The target is an Xcc1710-like domain-containing protein from Gammaproteobacteria.

Target sequence: MVTLFLAIAVQFQLDNNENIEAIVTVCEDYIDTRNTRLKESFLITPEAVIPHWRPNRAIDIRSADLEALLETKAEIYLVGTGPDQYFPQALELQSFIKIGKTIDFMHSRAACHTYNLLAGEGRKVAAAIIIESD

Starting minibinder sequence: NKKKSSIKDKAVELLIEHWKDYRVDNYEERVEKFEKRLKKVIPDDDDKLVKMIVEAFKRIYYQIRFNPDMTEEEVRRKFVHFIEIIKLAVQ

Structure prediction before any mutation:
């Protein structure tokens, strides 16, 4: 007598990565994470969304703003520079270079996409994302 | 110093060589080749520098692979910026 119903043979425990912060929607003037709509520049790590990152535009980024990103103690650092690519002078990146960490600059949409991929892979990534506001 | 300047020039030359054909599917092989050649240029006692350069190089290919909308000019600007970082790090 075969009495094993399939219900006991497979139990799916889905770990769907709801435990990490991720970006859901990117629009020109706002970005949604799972539980938060951001209308101003922000930082994100797999553990937390940190609102109110000071720069509104990439040209306004200062060393102190990058130190806030460095203080997340990640292994990978991303900066979304708004609608256009912006690269600060390499001298402004010395604090990252001195400790052997890299920091990557790209459009904010690309940074959000790259953050999601790396965080979803379990990497220690932190991103600072500019949302330009008038 | 002339020795550090020669190392910087060789590292930059390696980066430019690998930039020319950035849209290849065999990026893992290219990264391994780049790392092997970079280790011949950078002194053995500077492993942090080699690791930093190689990891940054890997991430450029990673971003290109996962952001297909990047234009050739955008990719070029990332490599140029990376070269400037290397010049500073080797000083």
């Amino acid at each position: 007598m075969v009495t094993l119903f399939l219900a006991i043979a497979v139990q799916f425990q889905l770990d769907n990565n709801e435990n990490i912060e991720a970006i859901v929607t990117v629009c020109e003037d706002y970005i949604d994470t799972r539980n938060t709509r951001l209308k101003e520049s922000f930082l994100i790590t797999p553990e937390a969304v940190i609102p109110h990152w000071r720069p509104n535009r990439a040209i306004d980024i200062r060393s102190a703003d990058l130190e806030a990103l460095l203080e997340t103690k990640a292994e990978i650092y991303l900066v979304g520079t708004g609608p256009d690519q912006y690269f600060p002078q390499a001298l402004e990146l010395q604090s990252f270079i001195k400790i052997g960490k890299t920091i990557d600059f790209m459009h904010s949409r690309a940074a959000c996409h790259t953050y999601n991929l790396l965080a979803g892979e379990g990497r220690k990534v932190a991103a600072a994302i500019i949302i330009e506001s008038d | 110093n002339k020795k550090k300047s020669s190392i910087k020039d060789k590292a930059v030359e390696l980066l430019i060589e690998h930039w020319k054909d950035y849209r290849v599917d065999n990026y893992e092989e290219r990264v391994e080749k780049f790392e092997k050649r970079l280790k011949k240029v950078i002194p053995d006692d500077d492993d942090k520098l080699v690791k930093m350069i190689v990891e940054a190089f890997k991430r450029i290919y990673y971003q290109i692979r996962f952001n297909p909308d990047m234009t050739e000019e955008e990719v070029r600007r990332k490599f140029v910026h990376f070269i400037e970082i290397i010049k500073l790090a080797v000083q």

All structures and binding effects described here come from computation, with none measured in the lab.

## Round 1: M52V

The binder's Met52, in helix 4, rests against Gly100 in a target loop. Replacing it with valine is predicted to diminish binding, and the variant cannot be placed reliably on the target. Glycine has no side chain to meet a partner halfway, so a short, branched valine may fail to span the gap.

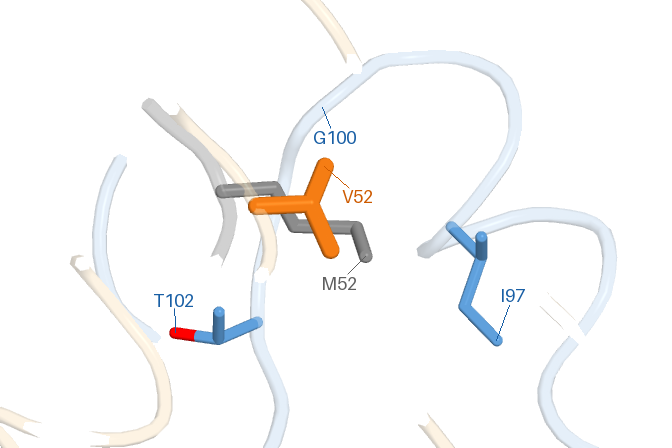
M52V near the target's Ile97, Gly100 and Thr102, with the old side chain gray, the new one orange and target residues blue. Here and below, any dashes link polar atoms that lie close in one sampled model; the discussion ignores those that don't recur across predictions.

## Round 2: M52V+H81F

The same valine now comes with an edit in helix 5, where the binder's His81 lies against the target's Phe87 and Phe105 and hydrogen-bonds to the backbone of Pro88. The pair ranks worse than the starting design, again with an uncertain binding mode. Since M52V already does harm alone, this says little about Phe81.

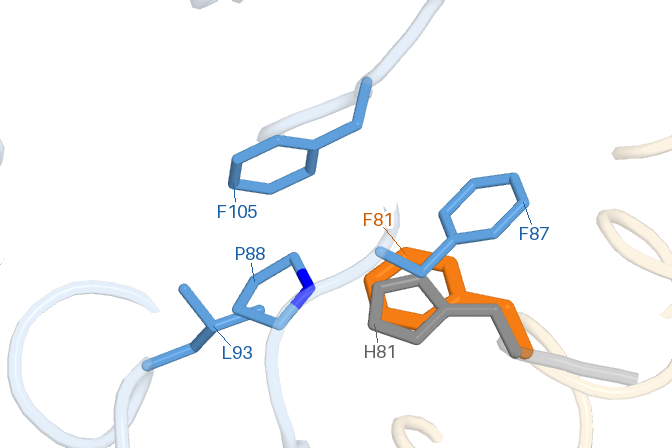
H81F beside the target's Phe87, Pro88, Leu93 and Phe105.

## Round 3: Y62W+R77I+E84L

In the starting binder, Tyr62 touches the target's Leu118 and hydrogen-bonds to Glu121, Arg77 lies against target Phe87, and Glu84 grazes target Ala90. This variant scores far below the start. No dependable complex emerges. Tryptophan could be too bulky, or the loss of two charged residues could matter, but the edits cannot be separated.

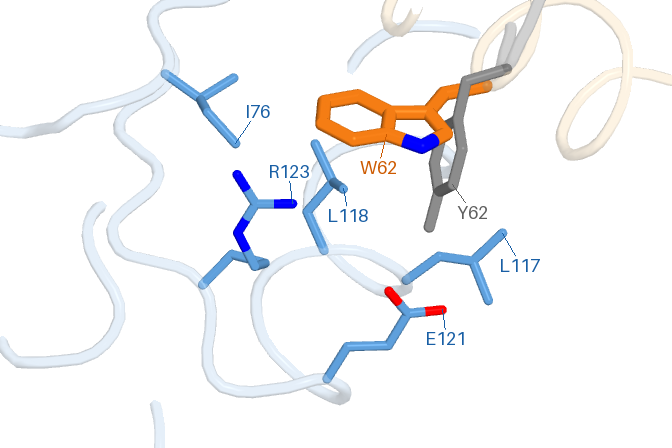
Y62W with the target's Ile76, Leu117, Leu118, Glu121 and Arg123.

## Round 4: Y62F+F66N+H81F

Binder Tyr62 gives up the hydroxyl that reaches target Glu121, and His81 loses its polar ring beside target Phe87 and Phe105. The third binder residue, Phe66, leans on the target's Leu117 and makes a backbone hydrogen bond to His113. Together the edits are predicted to boost binding, and this becomes the best design so far.

Phe62 now lies along the target helix bearing Thr114, Leu117 and Leu118, while Asn66 keeps the contacts its predecessor had. Phe81 nestles among the target's Phe87, Pro88, Ala90, Leu93 and Phe105. Elsewhere, binder Arg77 gains a hydrogen bond to the backbone of target Gln85, and binder Lys78 a salt bridge to target Asp104. Nonpolar rings plausibly suit these two largely hydrophobic patches, though no single edit can claim the gain.

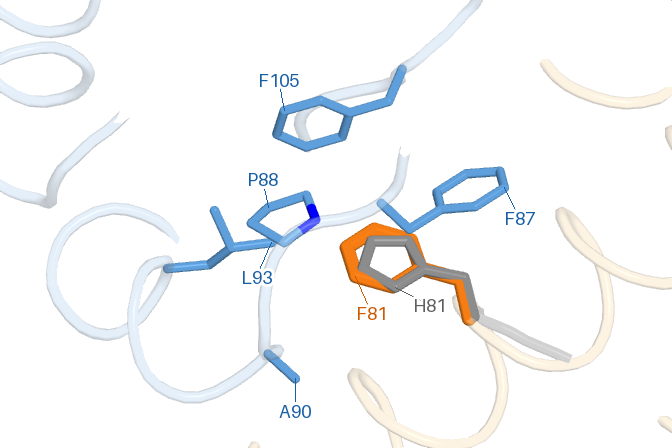
H81F among the target's Phe87, Pro88, Ala90, Leu93 and Phe105.

## Round 5: E55D+F62K+F81L

These edits replace both of the binder's new phenylalanines, Phe62 by the target's leucines and Phe81 in the patch around target Phe87. They also shorten Glu55, which only brushes target Arg123. The result is predicted to bind far more weakly than the round 4 design, and its position on the target is unresolved. A charged lysine looks ill suited to a leucine surface, but the other edits may contribute.

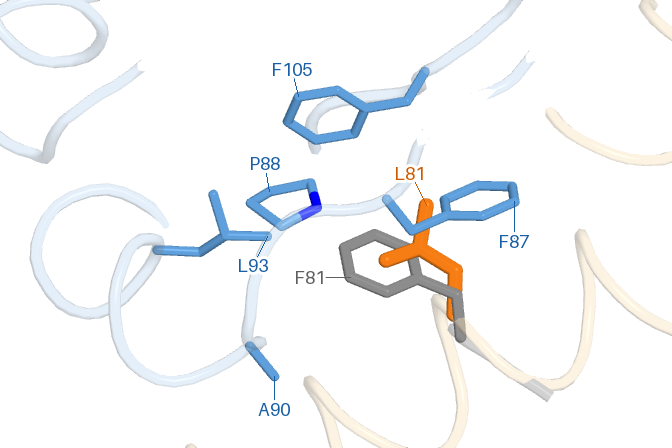
F81L, with the variant laid onto the earlier design's pose, near the target's Phe87, Pro88, Ala90, Leu93 and Phe105.

## Round 6: F81L

Here the only edit is to binder Phe81, the ring that contacts the target's Phe87, Leu93 and Phe105. Leucine ranks far worse and gives no trustworthy complex, so this edit could have caused the previous drop by itself. Hydrophobicity is evidently not enough. The site probably needs the size and flat face of an aromatic ring.

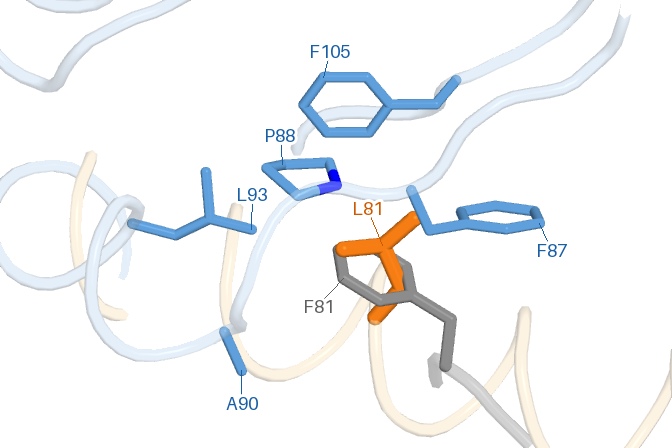
F81L overlaid on the earlier design's pose, with the target's Phe87, Pro88, Ala90, Leu93 and Phe105.

## Round 7: N67S+R77T

Asn67, in a binder loop, skims the target's Ala110, His113 and Thr114. Binder Arg77 bonds to the backbone of target Gln85 and rests on Phe87. Predicted binding is essentially unchanged, so the round 4 design stays.

Ser67 makes no lasting contact, Thr77 keeps only Phe87, and binder Asn66 loses its backbone bond to target His113. Those lost interactions seem to be worth little, unless the edits offset each other.

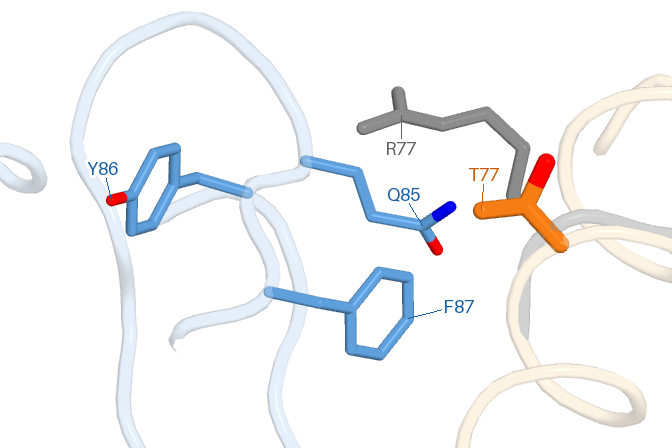
R77T next to the target's Gln85, Tyr86 and Phe87.

## Round 8: Q63P+N66Q

Both positions lie in binder helix 4, where Gln63 meets the target's Met106, and Asn66 contacts target His113 and Leu117. The variant is predicted to bind much worse, with no convincing placement. Proline is the natural suspect, since it cannot donate the backbone hydrogen bond a helix needs, but the longer side chain at 66 is not tested separately.

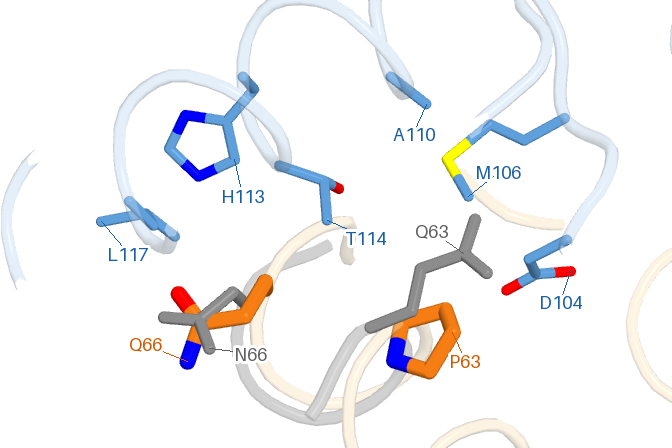
Q63P+N66Q facing the target's Asp104, Met106, Ala110, His113, Thr114 and Leu117.

## Round 9: E55V

The binder's Glu55 sits at the edge of the interface, in marginal contact with target Arg123. With valine there, the design scores below the best so far.

Val55 has no persistent partner. Binder Asn67 settles against target Ala110, but the binder's Met52, Ala56 and Phe62 lose their contacts with target Gly100, Thr102 and Thr114, respectively. Glutamate may help seat helix 4, perhaps by easing the repulsion between binder Arg59 and target Arg123. Valine's lower preference for helices could also contribute.

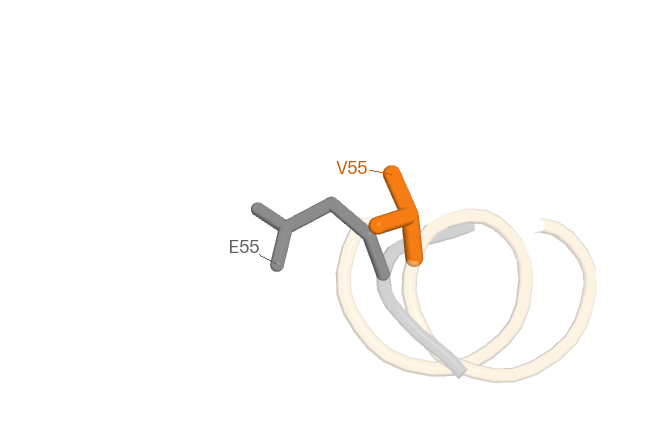
E55V, with the old binder laid onto the new pose and no target residue close enough to draw.

## Round 10: R77Q

This edit changes only binder Arg77, which lies on the target's Phe87 and bonds to the backbone of Gln85. The glutamine variant is predicted to bind more tightly and takes over as the best design so far.

Gln77 still rests on Phe87 and hydrogen-bonds to Gln85. A shorter, neutral side chain may do the same job with less flexibility to lose. That fits round 7, where threonine was tolerated but made no such bond.

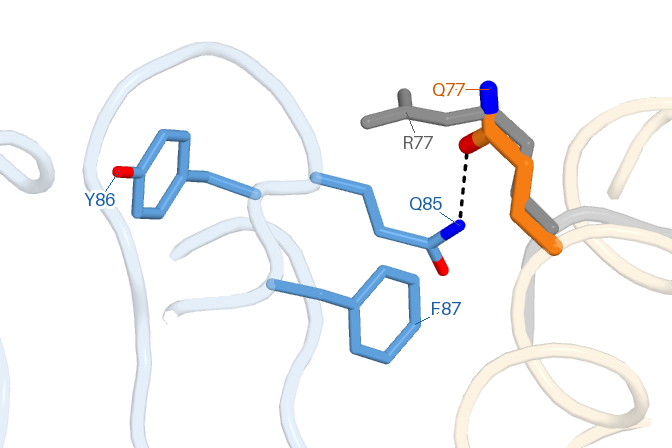
R77Q alongside the target's Gln85, Tyr86 and Phe87.

## Round 11: K48R+Y61I

Neither Lys48 nor Tyr61, both in binder helix 4, makes a consistent contact with the target. The edited design ranks better than that of round 10, and both edits are carried forward.

Arg48 hydrogen-bonds to the backbone of the target's Lys98, and binder Gln63 gains a hydrogen bond to target Thr114. Ile61 stays out of the interface. Arginine's long reach and forked hydrogen-bonding tip suit an exposed carbonyl near a helix end, although Ile61 could be helping through the binder's own packing.

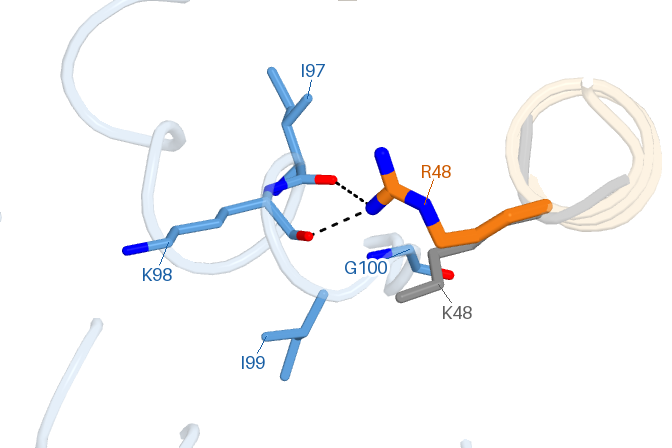
K48R near the target's Ile97, Lys98, Ile99 and Gly100.

## Round 12: M70K+Q77L+A89Y

Binder Met70 and Ala89 make only glancing contact with the target's Gln85 and Ile97, respectively, while Gln77 bonds to target Gln85 and lies on Phe87. The combination is predicted to diminish binding sharply, leaving the complex poorly defined. Leucine cannot make the hydrogen bond, but neither did the tolerated threonine. Crowding by tyrosine or the new charge at 70 may therefore matter too.

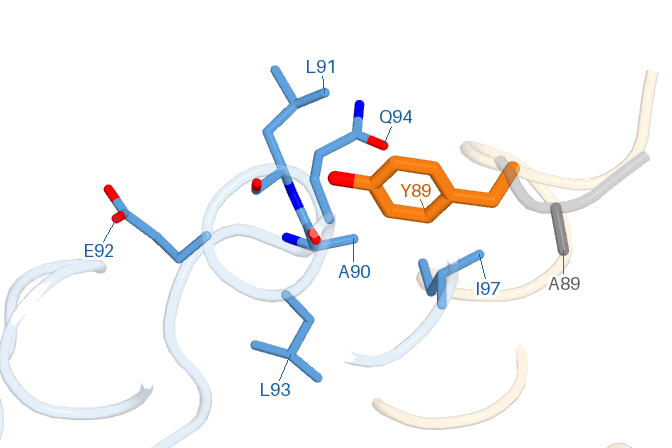
A89Y, with the variant laid onto the earlier design's pose, near the target's Ala90, Leu91, Glu92, Leu93, Gln94 and Ile97.

## Round 13: M52V

The first edit returns, now in the round 11 design, where binder Met52 still rests on target Gly100. It scores far below that design.

This time the contacts can be read. Val52 has no stable hold on the target, binder Ala56 loses target Thr102, and binder Phe81 loses target Ala90. Methionine's length seems to help set how the whole binder sits.

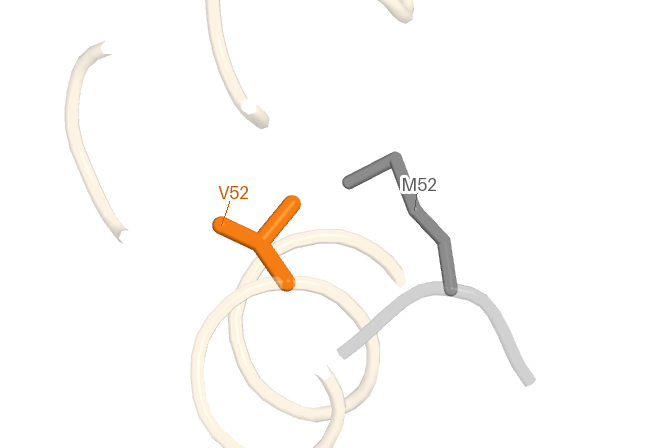
M52V, with the old binder laid onto the new pose and no target residue near enough to show.

## Round 14: E55Q+N67D

In the best design so far, binder Glu55 grazes target Thr102, and binder Asn67 lightly touches target Ala110, His113 and Thr114. Removing a negative charge at one and adding it at the other is predicted to make binding much weaker.

Gln55 keeps no regular contact, Asp67 just reaches the target's His107 and Ala110, and binder Gln63 loses its bond to target Thr114. Binder Arg59 also moves away from target Arg123, which ought to help. The contacts do not explain so large a drop.

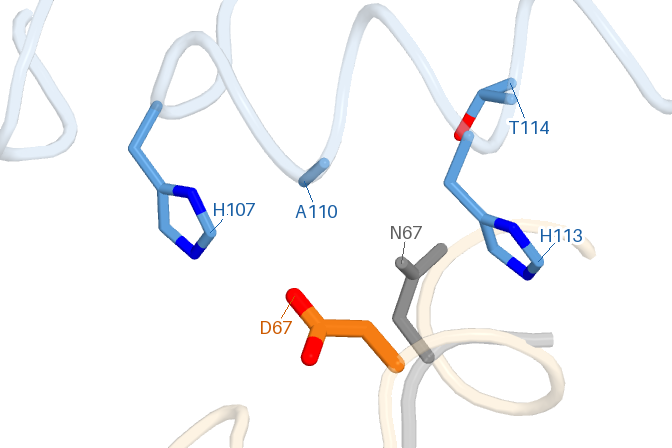
N67D near the target's His107, Ala110, His113 and Thr114.

## Round 15: K78M

The binder's Lys78 lays its chain against target Phe87, forms a salt bridge with Asp104 and hydrogen-bonds to the backbone of Phe105. Methionine, similar in shape but uncharged, ranks far worse.

Met78 retains only the Phe87 contact. Binder Arg59 leaves target Ile76 for Thr102, the Ile103 backbone and a salt bridge to Asp104, while binder Met52 and Ala56 lose their grip. Lysine's charged tip appears to anchor this region in a way the rearranged arginine cannot replace.

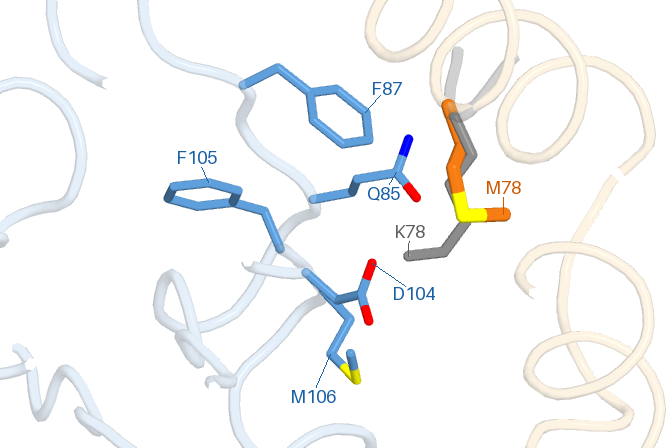
K78M with the target's Gln85, Phe87, Asp104, Phe105 and Met106.

## Round 16: V80D

Val80, in binder helix 5, has no regular partner on the target. With aspartate in its place, the design is predicted to bind worse.

Asp80 does not engage the target either, and binder Met52 and Lys78 actually gain packing against target Thr102 and Asp104, respectively. The cost may lie within the binder, since aspartate is a poor helix former and sits right next to Phe81.

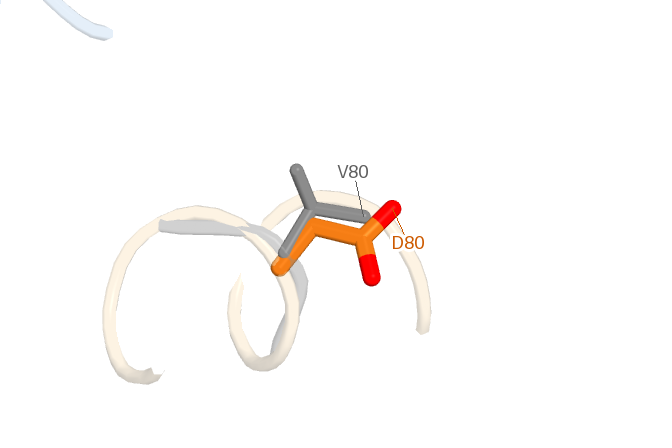
V80D, with no target residue close enough to be drawn.

## Round 17: M70F+L88V

Binder Met70 just brushes the target's Gln85, while binder Leu88 covers Ala90, Leu91 and Ile97 on a target helix. The pair scores below the best design so far.

Phe70 picks up the target's Met106, His107 and Ala110, but Val88 keeps only Ile97. Binder Arg59 again trades target Ile76 for Thr102 and Asp104, binder Gln63 also bonds to Asp104, and binder Met52 and Ala56 lose their contacts. The new interactions apparently fail to repay the lost packing, though either edit could be responsible.

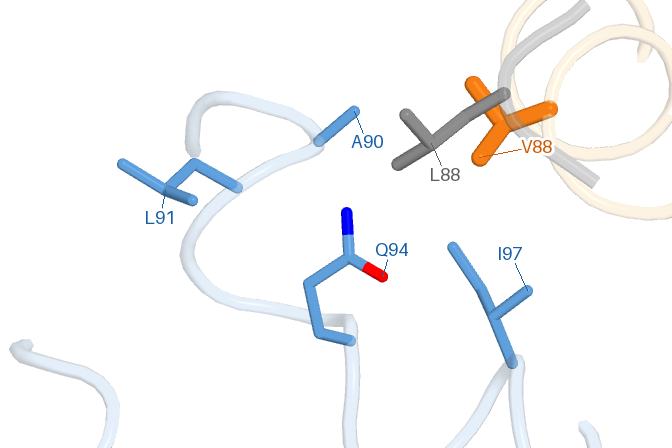
L88V against the target's Ala90, Leu91, Gln94 and Ile97.

## The best design and what the target wants

The round 11 design is the best overall, carrying K48R+Y61I+Y62F+F66N+R77Q+H81F. It ranks far better than the start, and its interface is predicted with confidence.

Final sequence: NKKKSSIKDKAVELLIEHWKDYRVDNYEERVEKFEKRLKKVIPDDDDRLVKMIVEAFKRIIFQIRNNPDMTEEEVRQKFVFFIEIIKLAVQ

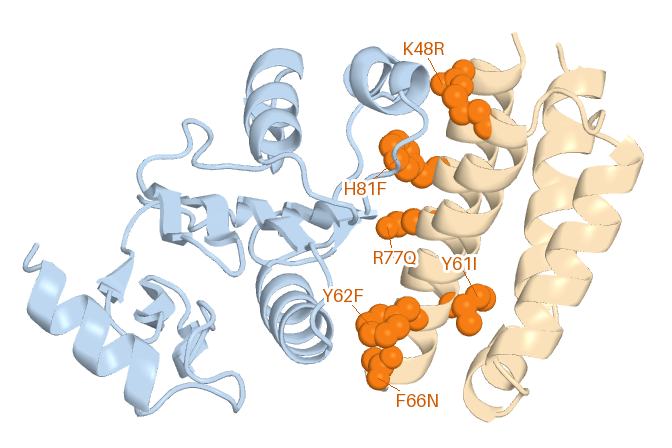
The whole final complex, with the target pale blue, the binder pale orange and side chains that differ from the start as orange spheres.

Along binder helix 5, the predictions favor an aromatic ring at 81, set among the target's Phe87, Leu93 and Phe105, and a lysine at 78 for target Asp104 and the Phe105 backbone. Glutamine is preferred to arginine at 77, beside target Gln85 and Phe87. Binder Ile85 and Leu88 extend the hydrophobic contact over target Ala90 and Ile97.

Along helix 4, they favor a long methionine at 52 to reach target Gly100, and keeping the glutamate at 55. The best design also has Phe62 against the target's Leu117 and Leu118, Gln63 bonding to Thr114, Asn66 by His113, and Arg48 reaching the Lys98 backbone, though the edits at 48, 62 and 66 were only tested in combination.

The predictions argue against valine at 52 or 55, leucine at 81, removing the charge at 78, and aspartate at 80. Proline in helix 4 and a charge at 62 are also suspect, on less direct evidence. New contacts are no guarantee of better predicted binding: variants that pull binder Met52 and Ala56 away from the target's Gly100 and Thr102 consistently rank worse, whatever they gain elsewhere.